# Substitutions in a minibinder designed against an ArsR regulator

Target, transcriptional regulator ArsR from Acetobacteraceae: MSAAARVRVFAHPHRLMILSRLLRGECTVGEIDAATGIGQPALSQQLAQLRRAETVRTRREARQIHYSLADAHVATCVRTIEVMFGGGRASAAAALVREGGLEPP

Starting 88-residue minibinder: PNIKVIIEKEDGDKVEVVSLTSGSVEVKIKKEGDEDYVDVEFYDKNGEFLAPQNQKLDVKKGETFTKKFEFLDELDEVSIIKIMLVKN

Computed backbone of the complex, before any changes:
């Protein structure tokens, strides 16, 4: 897969929502749906695309399939996107930075 | 269409494909056991797992019911659909 194709994976609002939720830990399909509100069949389509791009991995436990970020590299990319584009975690970090006298971005 | 449907069920249960399109599959189900979900797994032509779906099977034992699962064109090259009646 080309580097451009890997970057394109993140350029979709549903995929970003899924990846952002997975930063907080692994989830079943149902948990992702509850957190994102994407719905079926769209959610299954996005999860398949994320798996094909090797941005998520799956683990079976009982009858459930659990999704997680594929590796720390993907996690870093997702965190960076959240910081650059105003994700909620960045807002808390920015407030702490202002309290500590660090330069804002 | 080159979509292969694989059905896993207990003896006595009946699962029949009644409609199959490029973006959906419908199955008619008669359960005889305690199964309470229909699990579906989509695979590509190479047997690589794509995605799952499931639906709660809120039907009485012995009743016949139809379940529809949609898989839009963006799942590109869905070639195998595995359908399972499960208790969970």
């Amino acid at each position: 897969m080309s580097a451009a194709a890997r970057v394109r994976v993140f350029a979709h609002p549903h995929r970003l929502m899924i990846l952002s939720r997975l930063l907080r830990g692994e989830c079943t399909v149902g948990e992702i749906d509850a957190a994102t509100g994407i719905g079926q069949p769209a959610l299954s389509q996005q999860l398949a695309q994320l798996r094909r791009a090797e941005t998520v991995r799956t683990r079976r436990e009982a009858r459930q399939i659990h999704y997680s970020l594929a590796d720390a590299h993907v996690a870093t990319c997702v965190r960076t996107i959240e910081v650059m584009f105003g994700g909620g975690r960045a807002s808390a970090a920015a407030a702490l930075v202002r309290e500590g006298g660090l330069e804002p971005p | 269409p080159n979509i292969k449907v694989i059905i896993e069920k207990e003896d006595g249960d009946k699962v029949e494909v009644v409609s199959l399109t490029s973006g959906s599959v419908e199955v008619k189900i008669k359960k005889e056991g305690d199964e309470d979900y229909v699990d579906v797994e989509f695979y590509d032509k190479n047997g690589e797992f794509l995605a799952p779906q499931n639906q709660k099977l809120d039907v009485k034992k012995g009743e016949t019911f139809t379940k529809k699962f949609e898989f839009l064109d963006e799942l590109d090259e869905v070639s195998i659909i595995k359908i399972m009646l499960v208790k969970n």

The site examined on the target combined a helical surface, including Val29 and the stretch from Pro41 to Arg52, with strands and a connecting loop running from Thr58 to Tyr67. All structures and effects on binding described here came from computation rather than experiment. Every substitution was made in the binder, and each trial was compared with the parent, meaning the best design up to that point.

## The binder's strands and connecting loops

Trial 1 made p.Asp76Asn in a loop. The starting design could not be placed reliably on the target, so neither Asp76 nor any other binder residue had assignable contacts. The substitution was predicted to be tolerated, with no advantage, and the parent was kept. Removing this negative charge left the binding mode undefined.

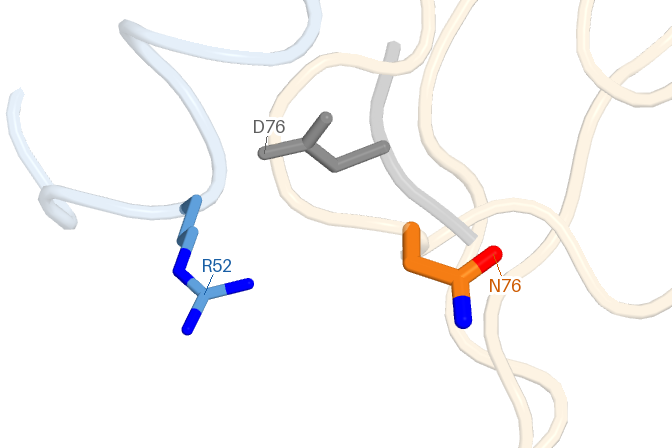
Binder p.Asp76Asn near target Arg52, with the old side chain in gray, the new one in orange and the target in blue. Throughout, dashed lines are the polar contacts of just the one model drawn; only those that persist from model to model count as bonds in the text.

Trial 2 introduced p.Glu41His in the fourth strand, where the glutamate had no established partner. Predicted affinity was lower. The variant's placement was also uncertain, so the cost could not be traced to any contact.

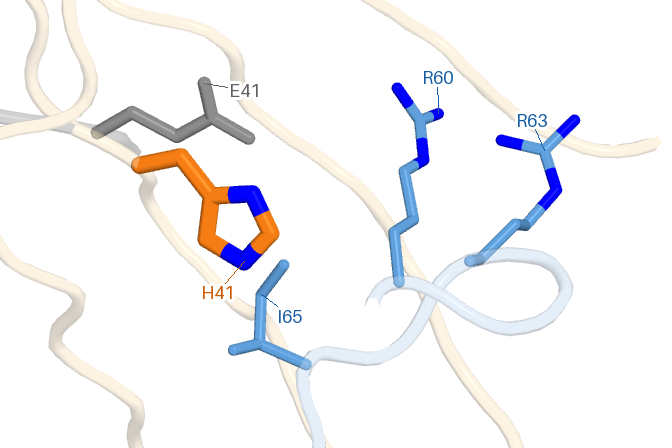
Binder p.Glu41His with target Arg60, Arg63 and Ile65.

Trial 3 combined p.Asp39Trp in the fourth strand with p.Ala51Val in the fifth, neither at a known contact. The pair was expected to hurt binding. Both added hydrophobic bulk, but no dependable complex emerged to show whether one or both were responsible.

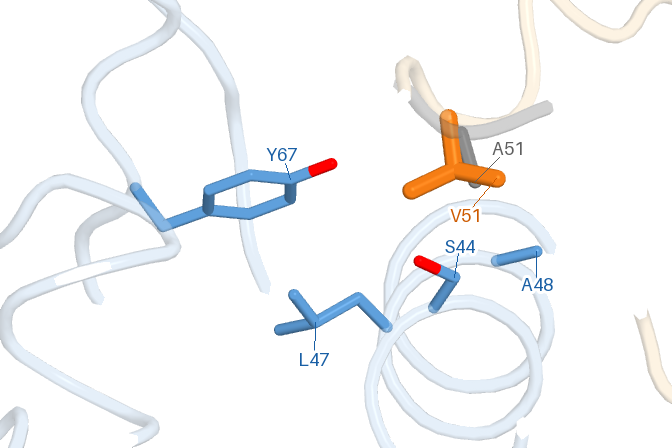
Binder p.Ala51Val with target Ser44, Leu47, Ala48 and Tyr67.

In trial 4, p.Tyr43Phe removed the hydroxyl from a fourth-strand ring whose partners were unknown. Predicted affinity was essentially unchanged, and the parent stayed. With the binder still unplaced, this said little about the hydroxyl's value in a formed interface.

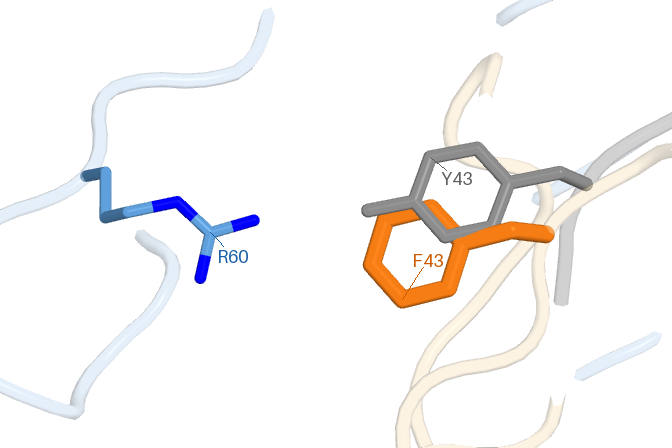
Binder p.Tyr43Phe with target Arg60.

Trial 5 tested p.Leu72Ile, moving the branch point of a loop side chain that had no defined contacts. This was expected neither to help nor to hurt, and was not retained. The conservative exchange did not settle the binder's orientation.

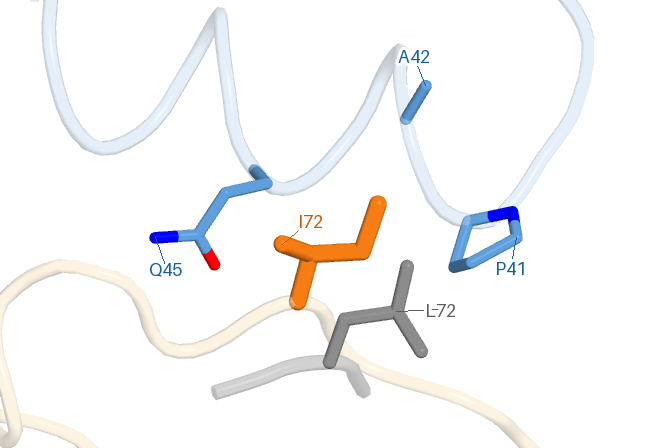
Binder p.Leu72Ile with target Pro41, Ala42 and Gln45.

Trial 6 paired p.Ala51Leu with p.Val86Met in the seventh strand, again without known contacts for the original residues. The variant was expected to be a weaker binder, and its position remained unresolved. Both attempts to enlarge Ala51 had thus fared poorly, although each included a second substitution.

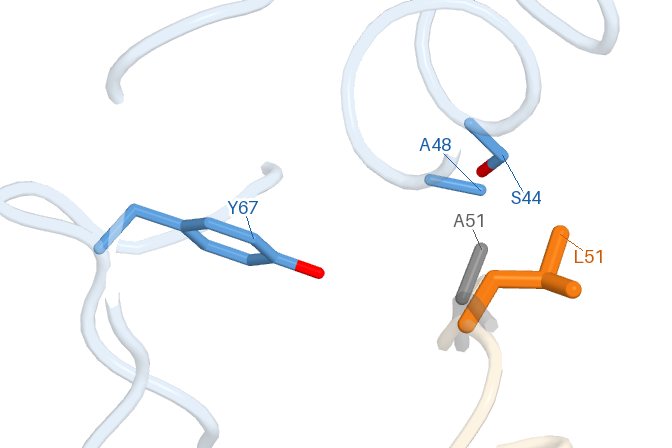
Binder p.Ala51Leu with target Ser44, Ala48 and Tyr67.

Trial 7 changed two loop residues with unassigned partners, through p.Phe49Leu and p.Leu72Asp. Together they were predicted to be damaging. No trustworthy arrangement was available to separate the loss of an aromatic ring from the arrival of a charge.

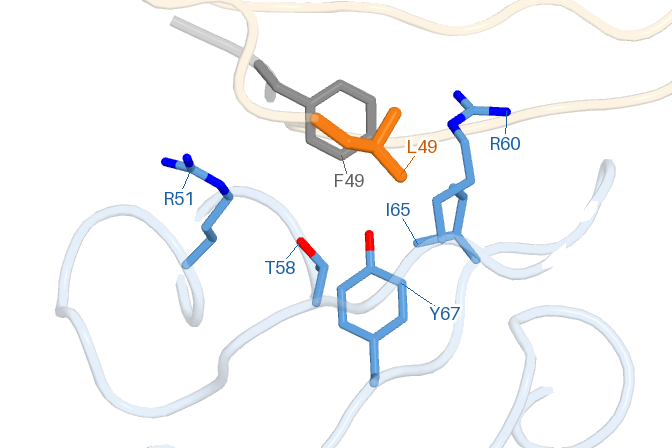
Binder p.Phe49Leu with target Arg51, Thr58, Arg60, Ile65 and Tyr67.

## The surface around target Val29, Arg60 and Tyr67

Trial 8 made p.Pro52Glu in the fifth strand, where proline had no identifiable contacts. The substitution was predicted to stabilize the complex, and this variant became the parent. The binder now had a well-defined position, with Glu52 packed against target Val29, Ile65 and Tyr67. It also hydrogen-bonded to Tyr67 and made a backbone hydrogen bond with target Ser44. Proline lacks a backbone NH and often disrupts strands, so its removal may have contributed. Glutamate also seemed suited to the site, offering methylene groups for the hydrophobic residues and a polar tip for the tyrosine.

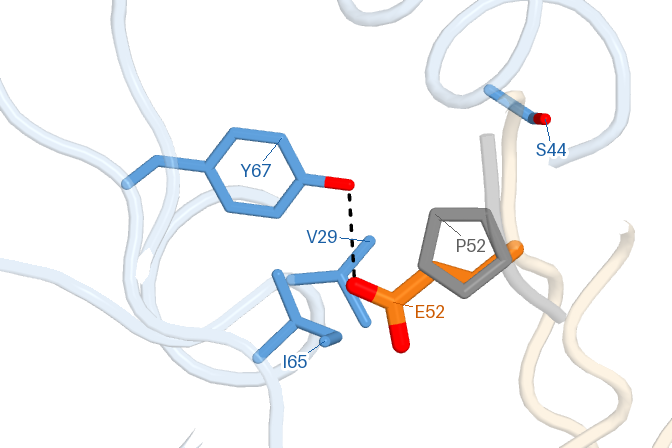
Binder p.Pro52Glu with target Val29, Ser44, Ile65 and Tyr67.

Trial 9 introduced p.Lys82Ile in the seventh strand, where the lysine lay close to the similarly positive target Arg60. Predicted affinity was much lower, and the binder could no longer be positioned with confidence. The contacts did not explain this, since removing a repulsion would ordinarily be favorable. The lysine may instead have supported the binder's own surface or its acidic neighbors.

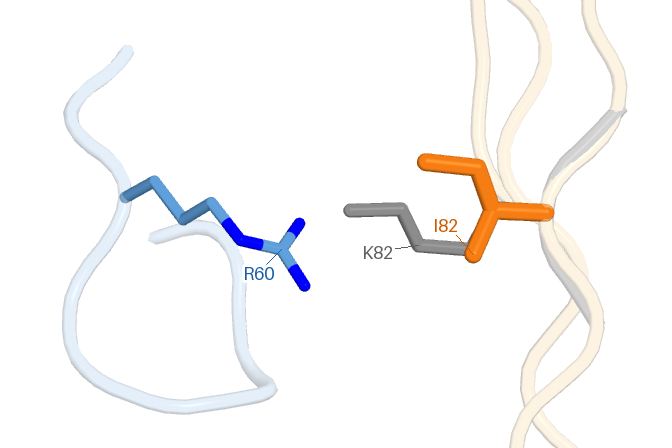
Binder p.Lys82Ile with target Arg60, the variant overlaid on the parent's pose.

In trial 10, p.Glu41Asp shortened a side chain that formed a salt bridge with target Arg60 and rested against target Ile65. The change was expected to hurt. Asp41 kept the salt bridge but lost the Ile65 contact, suggesting that glutamate's length mattered in addition to its charge.

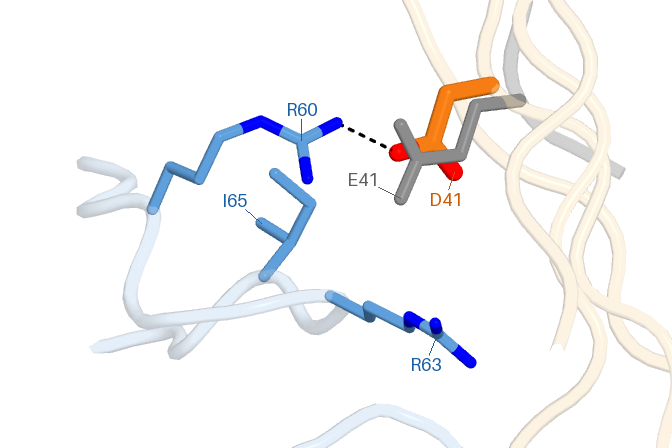
Binder p.Glu41Asp with target Arg60, Arg63 and Ile65.

Trial 11 made p.Asn54Gln, lengthening a fifth-strand amide that packed against target Val29. It was predicted to be advantageous and was carried forward. Gln54 only grazed target Val29, Gln40 and Ser44, while binder Leu50 gained a backbone hydrogen bond with target Arg51. The local contacts hardly accounted for the benefit, which may have come from better seating of the strand as a whole.

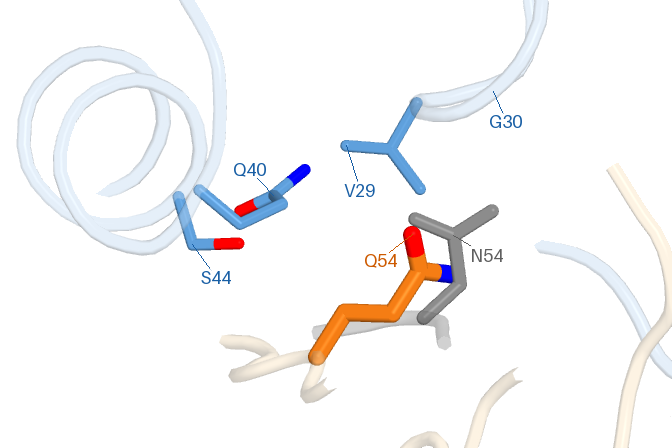
Binder p.Asn54Gln with target Val29, Gly30, Gln40 and Ser44.

Trial 12 combined p.Lys82Leu, at the lysine near target Arg60, with p.Asn88Phe, at a terminal residue that brushed target Gly30. The pair was predicted to destabilize the complex and was dropped. Phe88 packed against target Val29 and Leu82 made slight contact with Arg60, but the binder shifted. Binder Glu35 and Asp39 came to rest on target Arg63 and Ile65, respectively, and binder Glu41 gained a salt bridge with target Arg51 while leaving Ile65. Hydrogen bonds from binder Tyr43 to Arg60 and from binder Phe49 to Arg51, the latter through backbone, disappeared. The new contacts apparently did not repay these losses, though neither substitution could be blamed alone.

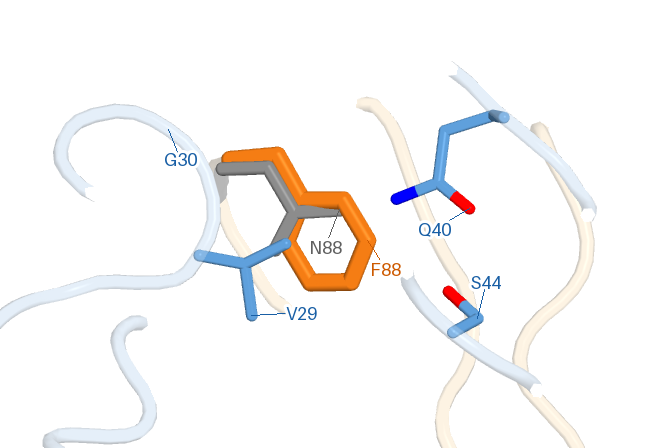
Binder p.Asn88Phe with target Val29, Gly30, Gln40 and Ser44, the parent overlaid on the variant's pose.

Trial 13 joined p.Glu41Ile to p.Glu74Trp. Glu41 had engaged target Arg60 and Ile65, while the loop residue Glu74 had packed against target Arg52 and shared a backbone hydrogen bond with it. The variant was expected to be a far weaker binder. Ile41 still met Ile65 but could not form the salt bridge, and Trp74 scarcely reached Arg52. The binder moved, losing the bond from its Tyr43 to Arg60 and the packing of its Glu52 against target Tyr67. Removing two acids from an arginine-rich interface was a plausible cause, but their shares were not separable.

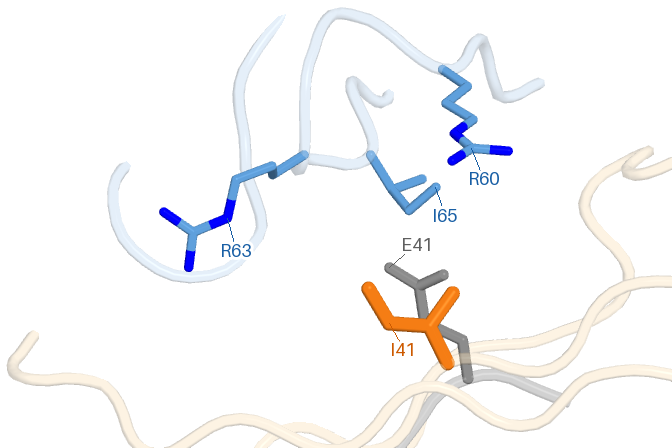
Binder p.Glu41Ile with target Arg60, Arg63 and Ile65.

In trial 14, p.Glu52Ser shortened the residue that lay against target Val29, Ile65 and Tyr67 and hydrogen-bonded to the tyrosine. This was predicted to be severely damaging. Ser52 made only glancing contacts with target Val29, Gln40, Ser44 and Tyr67, and binder Glu41 lost its packing on Ile65. New interactions of binder Gln53 with Gln40 and Ser44, and a salt bridge from binder Glu77 to target Arg52, did not compensate. Serine was probably too short for the site, so merely lacking proline here appeared insufficient.

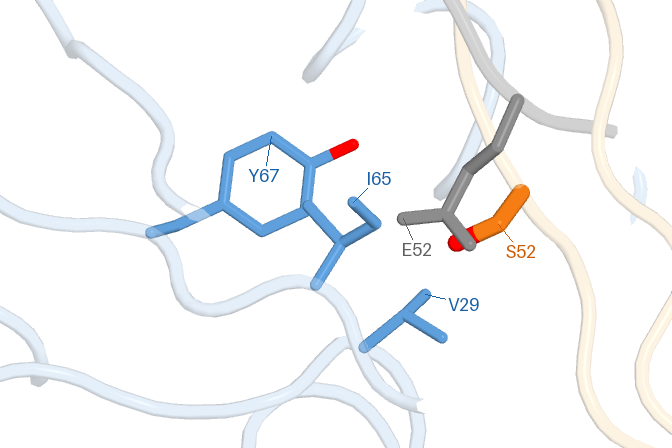
Binder p.Glu52Ser with target Val29, Ile65 and Tyr67.

## The target helix bearing Ser44, Arg51 and Arg52

Trial 15 combined p.Glu10Asp with p.Leu50Asp. Glu10, in a loop, had formed a salt bridge with target Arg63, and Leu50, in the fifth strand, had made a backbone hydrogen bond with target Arg51. Predicted affinity was higher, and both substitutions entered the parent. Asp10 had no stable contact in this model, whereas Asp50 kept the backbone bond and added salt bridges with target Arg51 and Arg52. Binder Glu74 gained packing against target Ala48 and Gln49 and a hydrogen bond to Gln49, although binder Phe49 lost its backbone bond with Arg51. Placing a carboxylate beside adjacent arginines was the likeliest source of the gain, but it was not tested alone.

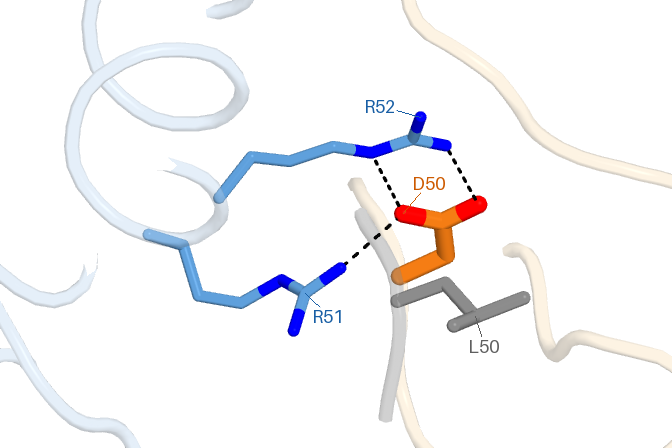
Binder p.Leu50Asp with target Arg51 and Arg52.

Trial 16 made p.Pro1Ser and p.Glu74Tyr. Pro1 had no persistent target contact, while Glu74 lay against target Ala48 and Gln49, hydrogen-bonding to Gln49 and, through backbone, to target Arg52. The pair was expected to help and was adopted. Ser1 likewise stayed out of the interface. Tyr74 retained the Arg52 bond, packed along target Ser44, Gln45 and Ala48, and hydrogen-bonded to Ser44. Packing of binder Glu41 on target Ile65 and of binder Leu72 on Gln45 was lost. A flat ring with a hydroxyl plausibly suited this helical patch of small and polar residues, although a contribution from Ser1 could not be excluded.

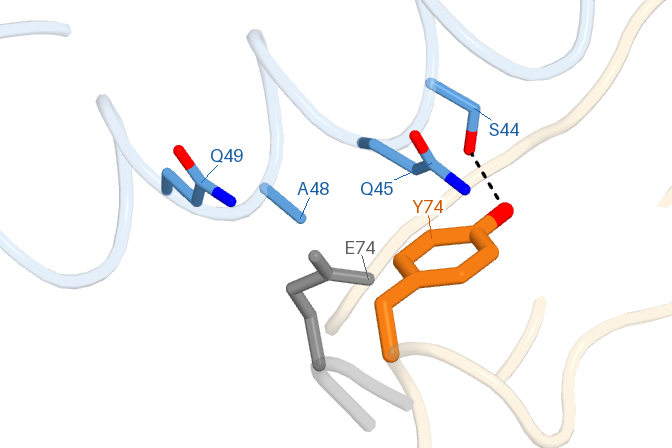
Binder p.Glu74Tyr with target Ser44, Gln45, Ala48 and Gln49.

Trial 17 paired p.Glu52Met with p.Leu85Trp. Glu52 had packed against target Val29, Ile65 and Tyr67, with hydrogen bonds to Tyr67 and target Ser44. Leu85, in the seventh strand, had made a backbone hydrogen bond with target Arg63. The combination was predicted to destabilize the complex greatly and was discarded. Met52 preserved the Val29 and Ile65 packing and the backbone bond with Ser44, but lost Tyr67. Trp85 kept only a faint contact with Arg63, and binder Tyr74 lost its backbone bond with target Arg52. Methionine seemed to supply glutamate's reach without its polar tip, but the bulky tryptophan could equally have caused the damage.

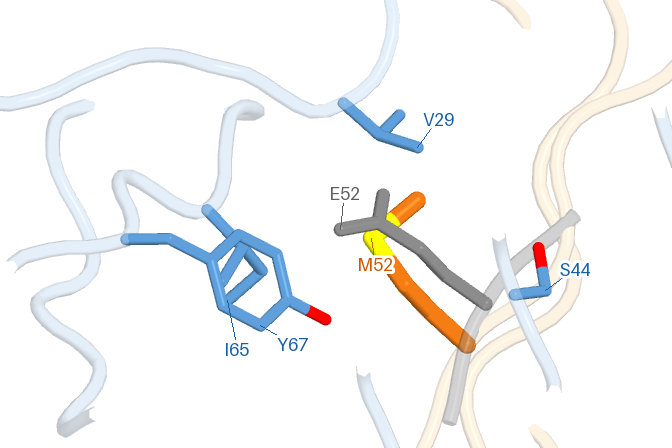
Binder p.Glu52Met with target Val29, Ser44, Ile65 and Tyr67.

## The assembled interface

The best design was that of trial 16, carrying p.Pro1Ser, p.Glu10Asp, p.Leu50Asp, p.Pro52Glu, p.Asn54Gln and p.Glu74Tyr. It had a confidently modelled interface and was expected to be a far stronger binder than the starting design.

Its sequence was: SNIKVIIEKDDGDKVEVVSLTSGSVEVKIKKEGDEDYVDVEFYDKNGEFDAEQQQKLDVKKGETFTKKFEFLDYLDEVSIIKIMLVKN

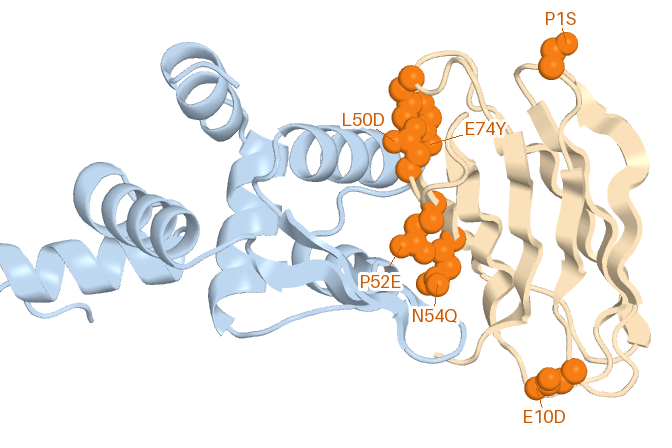
The final complex, with the target in pale blue, the binder in pale orange and side chains that differ from the start as orange spheres.

Above all, the predictions favored glutamate at binder position 52, long enough to lie against target Val29 and Ile65 and able to hydrogen-bond to target Tyr67. Beside it, binder Gln53 packed against target Gln40 and Ser44, and binder Gln54 against Val29. Aromatic residues covered neighboring surfaces, with binder Phe49 on target Arg51 and Ile65, and binder Tyr74 on the helix from Ser44 to Ala48.

The models also favored acids facing the target's arginines. Binder Asp50 paired with Arg51 and Arg52, and binder Glu41 with Arg60, which binder Tyr43 also hydrogen-bonded. Binder Asp10 reached Arg63 in the final model, though not when first introduced. Arg63 was further held by packing from binder Met84 and Val86 and a backbone hydrogen bond with binder Leu85.

The predictions argued against proline or a short side chain at binder position 52, against shortening or neutralizing Glu41, and against hydrophobic replacement of Lys82, despite its nearness to a positive charge on the target. Tryptophan appeared only in unfavorable pairs, which warranted caution without isolating its effect. Overall, the computed complexes favored side chains that matched this target in both reach and polarity over those that simply added hydrophobic bulk.